# Shaping a nanobody interface against TsaE

TsaE is a bacterial protein that helps make threonylcarbamoyladenosine, a modified nucleoside in tRNA. The target here came from Eubacteriales, and the binder was a 120-residue nanobody.

Target sequence: MEIPFTVITNTVQETEQIGSTLADTLLENSRLPRFIALYGDLGVGKTAFVRGFTQKIAPRTGVRSPTFTLVNEYRGGIIPVFHFDMYRITGEDDLYSIGFDDYLATNAFCLAEWCENIPFAVPDRHLSVIIRKSDSARPDQRFIEITVHPDGKGDAGTC

Starting nanobody: QVQLVESGGGLVQAGGSLRLSCAASGFPSEIYNMGWYRQAPGKQRELVAAIFDDETENYADFVEGRFTISRGNAKNTVYLQMNSLSVEDTAVYYCATLEFEPPSGAKIYWGQGTQVTVSS

The site on TsaE consisted mostly of loops, including Asn29 to Arg31, Arg34, Arg75 to Pro80 and Thr106 to Ala108, along with helical Leu26 and Leu27 and the strand residue Phe109. Numbering runs sequentially along each chain, without an antibody scheme.

All structures and binding effects here were predicted by computation, and none was measured. Each variant was built on the best design so far, called the template, and compared with it. The first template, the starting nanobody, could not be placed reliably on the target.

## 1. Phe52Ile + Gly105Asn

Combining Phe52Ile in CDR2 with Gly105Asn in CDR3 was computed to be unfavorable. One substitution traded an aromatic ring for a branched chain, and the other put an amide on a flexible glycine position. Neither design had a dependable pose, so contacts could not explain the result.

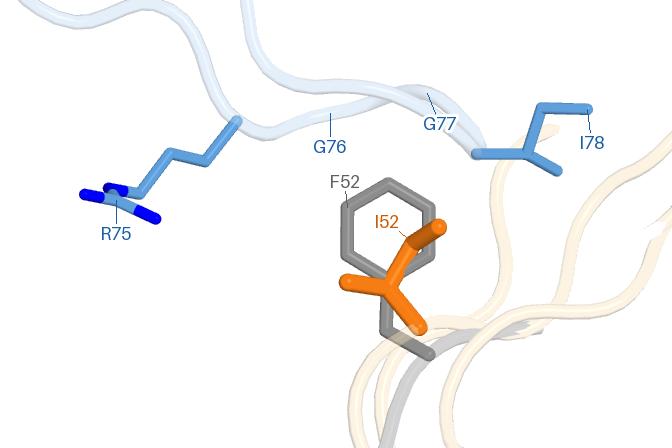
Phe52Ile near target Arg75 to Ile78, with the old binder laid onto the new pose, the old side chain gray, the new one orange and target residues blue. In every panel, a dashed line is a polar contact in that particular model; the description keeps to bonds found in a majority of the models.

## 2. Gly35Glu + Ser104Lys

Gly35Glu + Ser104Lys was also computed to be unfavorable. Two small residues, in CDR1 and CDR3, became long and charged. Such side chains generally need room and either water or a partner, but the binder's placement remained too uncertain to tell whether they lacked these.

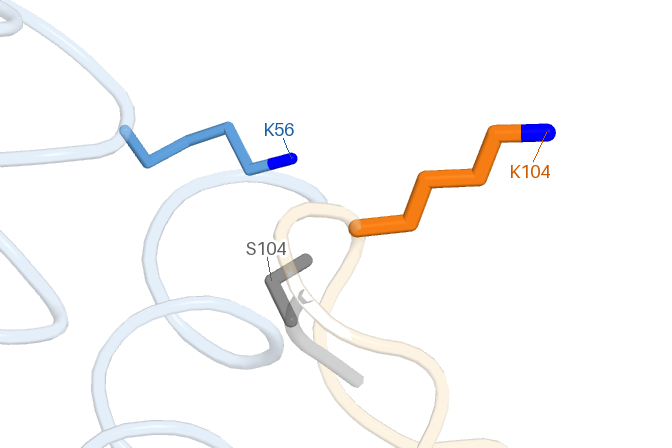
Ser104Lys and target Lys56, with the old binder laid onto the new pose.

## 3. Asn33Trp + Met34Tyr

The computed effect of Asn33Trp + Met34Tyr was unfavorable. Adjacent bulky aromatics may have been hard for CDR1 to accommodate, though there was no trustworthy interface against which to check that idea.

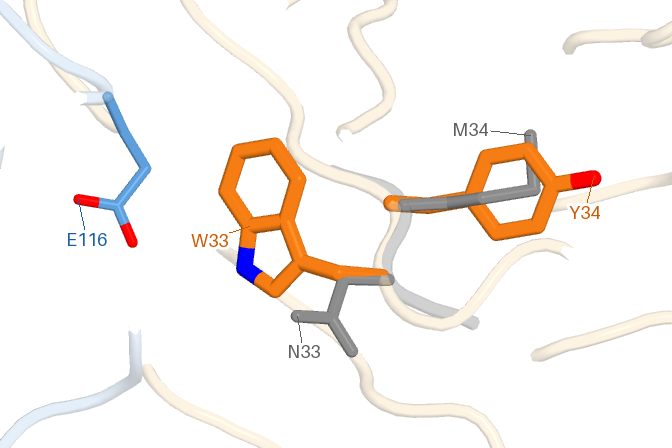
Asn33Trp + Met34Tyr and target Glu116, with the old binder laid onto the new pose.

## 4. Phe100His + Ala106Ser

In CDR3, Phe100His + Ala106Ser was computed to be unfavorable, leaving the starting nanobody as the template. Both substitutions made a nonpolar side chain more polar at roughly similar size. Again, no reliable contacts were available to interpret.

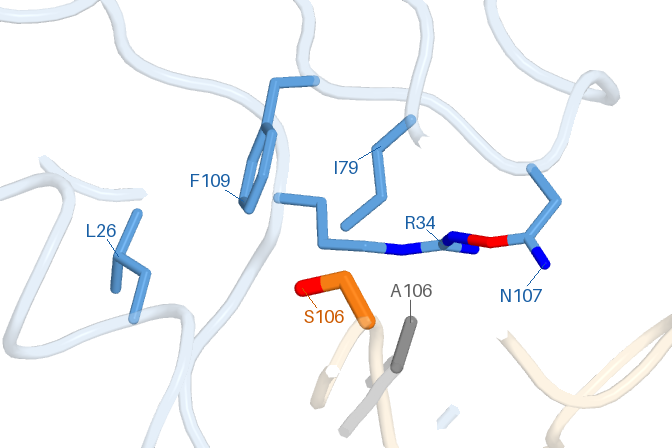
Ala106Ser with target Leu26, Arg34, Ile79, Asn107 and Phe109.

## 5. Ala50Gly + Pro103Glu

Ala50Gly + Pro103Glu was computed to be favorable, and this variant became the template. The nanobody now adopted a credible pose. Its Glu103, in CDR3, formed a salt bridge with target Arg31 and a backbone hydrogen bond to target Arg125, while Gly50 in CDR2 only grazed target Ile78.

Replacing proline frees the backbone, and glutamate complements a nearby arginine. Either feature could have helped, although the two substitutions were not tested separately.

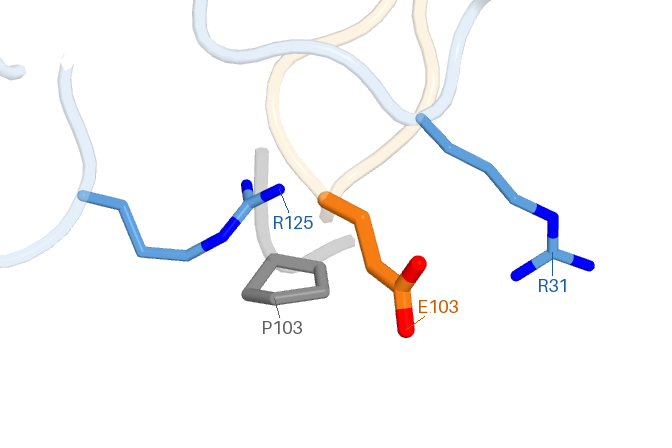
Pro103Glu with target Arg31 and Arg125.

## 6. Asn58Gln + Gly105Ile

Asn58Gln + Gly105Ile was computed to be strongly unfavorable. In the template, binder Asn58 hydrogen-bonded to the backbone of target Arg75, and binder Gly105 shared a backbone-to-backbone hydrogen bond with target Ser30. The variant lost its well-defined pose. Glutamine's extra methylene may have misplaced the amide, or branched isoleucine may have hindered the close approach of the two backbones.

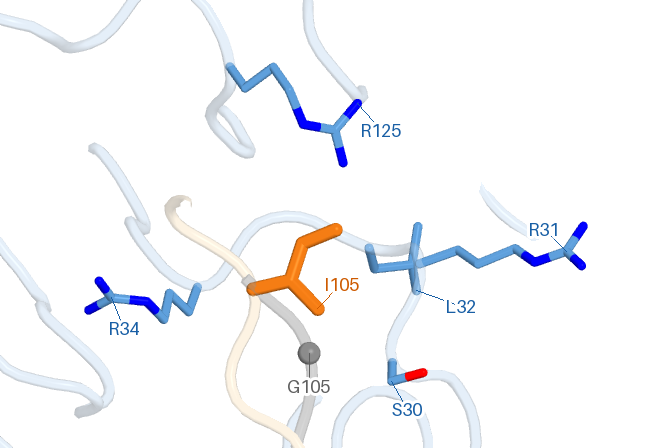
Gly105Ile with target Ser30, Arg31, Leu32, Arg34 and Arg125.

## 7. Phe100Tyr + Ala106His

For Phe100Tyr + Ala106His, the computed outcome was strongly unfavorable. Binder Phe100 had rested against target Arg34 and Asn107, and binder Ala106 against target Phe109. Afterward, the nanobody could no longer be placed with confidence. An added hydroxyl or a much larger imidazole plausibly crowded these contacts or buried a polar group without a partner.

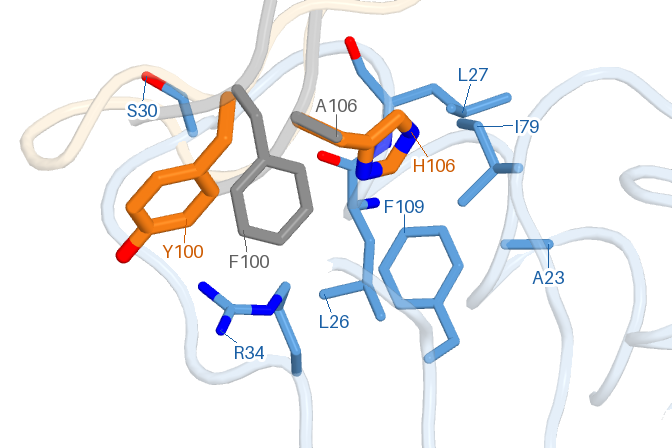
Phe100Tyr + Ala106His laid onto the earlier pose, near target Leu26, Leu27, Arg34, Ile79 and Phe109.

## 8. Asn33His + Gly50Ala

Asn33His + Gly50Ala was computed to be favorable, and both substitutions were carried forward. Binder Asn33 had leaned on target Ile78 and hydrogen-bonded to its backbone. His33 lay against both Ile78 and Pro80 and bonded instead to the backbone of target Asn107, suggesting that a flat ring with polar nitrogens suited this mixed surface.

The restored Ala50 lightly brushed target Gly77 and Ile78, and its share of the gain was unknown. The improvement came even though binder Phe52 lost its packing with target Ile78 and binder Ser104 lost a backbone hydrogen bond to target Arg34.

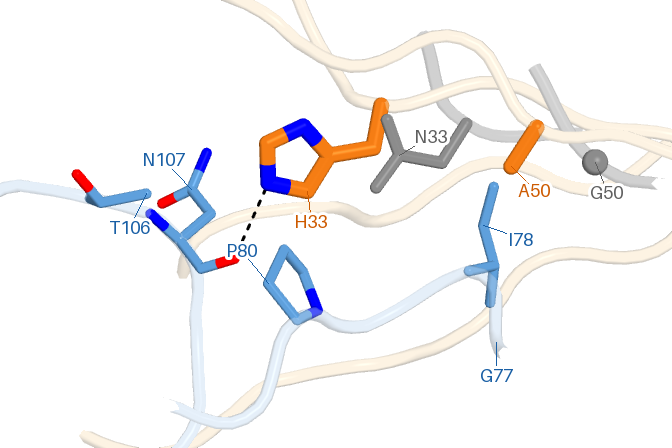
Asn33His + Gly50Ala with target Gly77, Ile78, Pro80, Thr106 and Asn107.

## 9. Asp53Glu + Glu101Thr

Computed to be favorable, Asp53Glu + Glu101Thr became the next template. Binder Asp53 had made no lasting contact, whereas Glu53 hydrogen-bonded to both the backbone and the side chain of target Asn107. Binder Tyr32 also settled against that asparagine.

The extra methylene probably brought the carboxylate within reach. Position 101 had no persistent target partner before or after, but an indirect benefit from threonine could not be excluded.

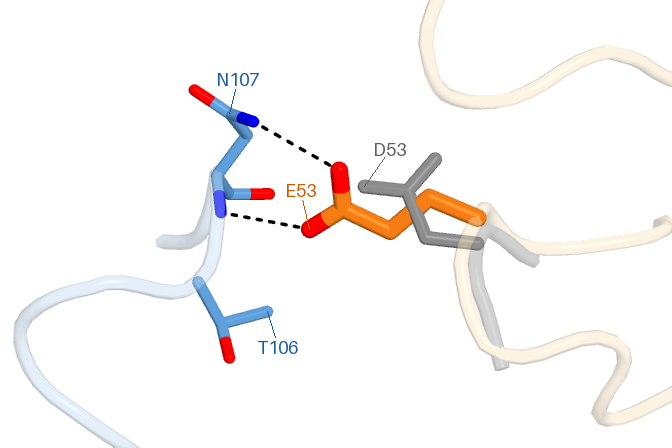
Asp53Glu with target Thr106 and Asn107.

## 10. Tyr59Phe + Ala96Leu

Tyr59Phe + Ala96Leu was computed to be strongly unfavorable. Binder Tyr59 had not consistently engaged the target, and binder Ala96 had only skimmed target Ile78, yet the pose became unreliable. Those sparse contacts explained little. Leucine may have been too large at the base of CDR3, or the tyrosine hydroxyl may have mattered within the nanobody.

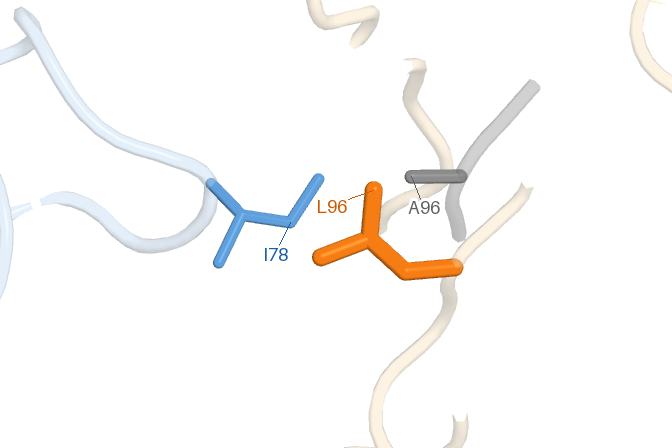
Ala96Leu with target Ile78.

## 11. His33Met + Phe100Leu

The pair His33Met + Phe100Leu had a strongly unfavorable computed effect. Both original rings had contacted target Asn107, with His33 also covering target Ile78 and Pro80 and Phe100 meeting target Arg34. No convincing pose remained. Methionine lacks histidine's hydrogen-bonding nitrogens and leucine lacks phenylalanine's flat face, so either loss could have been responsible.

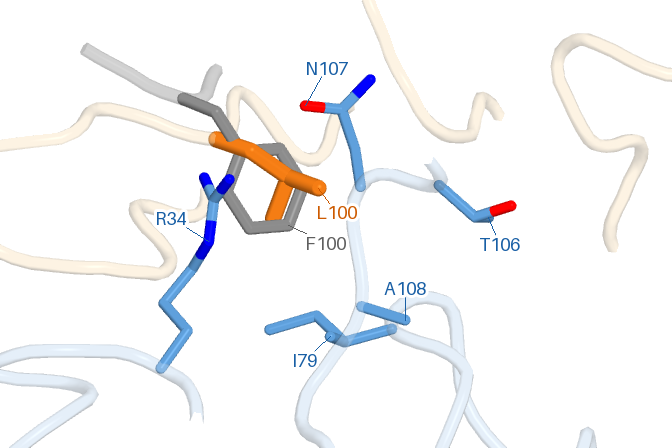
Phe100Leu laid onto the earlier pose, near target Arg34, Ile79 and Thr106 to Ala108.

## 12. His33Asn + Ala106Gly

His33Asn + Ala106Gly was computed to be strongly unfavorable as well. It removed the ring lying on target Ile78 and Pro80 and the methyl group facing target Phe109, and the placement became uncertain. Because Asn33 had been compatible with a defined pose in variant 5, the glycine or the changed background may have contributed.

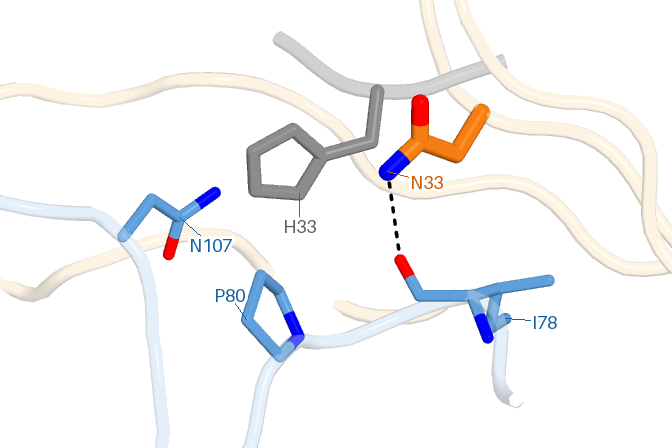
His33Asn with target Ile78, Pro80 and Asn107.

## 13. Ser104Arg + Lys107Tyr

With Ser104Arg + Lys107Tyr, the computed result was strongly unfavorable. Binder Ser104 had made glancing contact with target Asn29 and Ser30, and binder Lys107 had lain along Asn29. The variant had no dependable pose. A new arginine near target Arg31 might have been repelled, or two bulkier side chains might have crowded this loop.

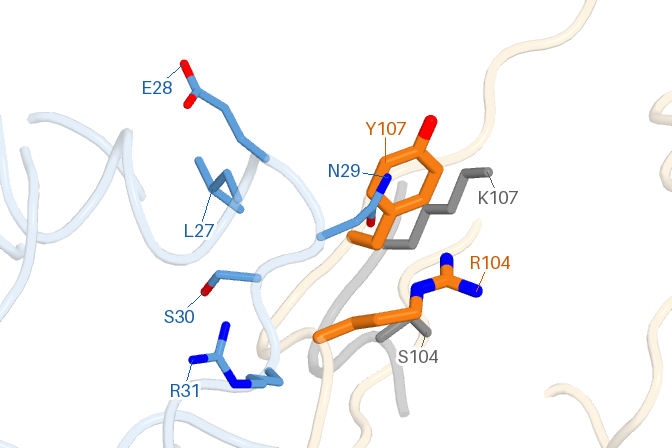
Ser104Arg + Lys107Tyr laid onto the earlier pose, near target Leu27 to Arg31.

## 14. Glu53Thr + Glu103Trp

Glu53Thr + Glu103Trp was computed to be unfavorable, so the template stayed. Thr53 lost glutamate's hydrogen bonds to target Asn107, and binder Tyr32 lost its contact there, although binder His33 gained packing against it. Like aspartate, threonine was probably too short.

Binder Glu103 had by now only been brushing target Ser30 and Arg31. Trp103 made a backbone hydrogen bond to target Arg125, which apparently did not offset the losses.

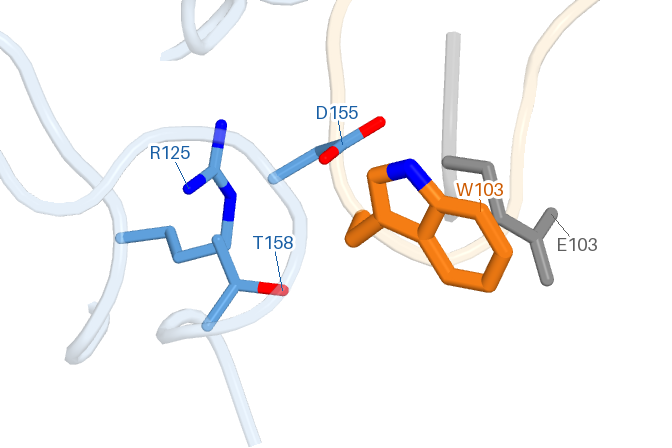
Glu103Trp and target Arg125, Asp155 and Thr158, with the old binder laid onto the new pose.

## 15. Thr56Asp + Gly105Leu

Thr56Asp + Gly105Leu was computed to be unfavorable and was not kept. Locally, both looked attractive. Binder Asp56 replaced threonine's packing against target Arg75 with a salt bridge, and Leu105 reached target Leu27 and Phe109, where glycine had merely grazed target Ser30. Binder Leu98 also gained contact with target Ile78.

However, binder Tyr37 lost its hydrogen bond to the Ile78 backbone, and binder Ala106 no longer met Phe109. The new contacts may have displaced more useful ones.

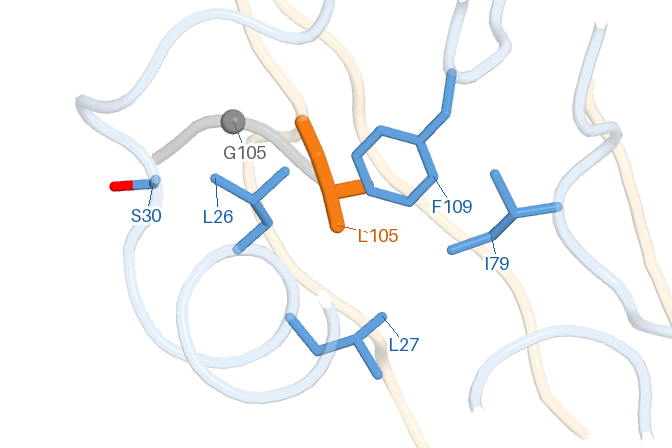
Gly105Leu with target Leu26, Leu27, Ser30, Ile79 and Phe109.

## What the predictions favored

Variant 9 was the best design, computed to be far more favorable than the start, with a moderately confident interface. Its net substitutions were Asn33His + Asp53Glu + Glu101Thr + Pro103Glu.

Final nanobody: QVQLVESGGGLVQAGGSLRLSCAASGFPSEIYHMGWYRQAPGKQRELVAAIFEDETENYADFVEGRFTISRGNAKNTVYLQMNSLSVEDTAVYYCATLEFTPESGAKIYWGQGTQVTVSS

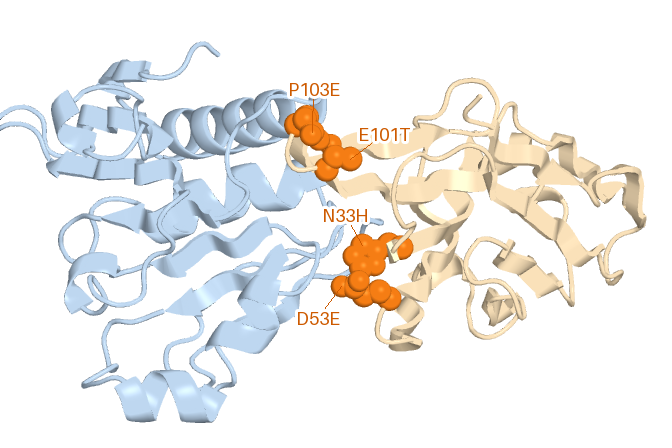
The final complex, with the target pale blue, the binder pale orange and side chains differing from the start as orange spheres.

The predictions favored broad coverage of the target's Arg75 to Pro80 loop. Binder His33, Tyr37, Phe52, Leu98 and Ile108 supplied rings and aliphatic chains around its Ile78, Ile79 and Pro80, while framework Leu47 covered its glycines. Binder Tyr37 and Asn58 hydrogen-bonded to the loop's backbone, and target Arg75 took a salt bridge from binder Asp54 and packing from Thr56.

Around target Asn107, the preferred binder had histidine at 33, a long hydrogen-bonding glutamate at 53, and the aromatic faces of Tyr32 and Phe100. Near target Asn29, Ser30 and Phe109, it kept small Ser104, Gly105 and Ala106 beside Lys107.

The predictions disfavored variants that enlarged binder positions 96 or 104 to 106, removed the Ala106 methyl, lengthened Asn58, shortened Glu53, or replaced His33 or Phe100. Since substitutions always came in pairs, each single-position preference remained an inference.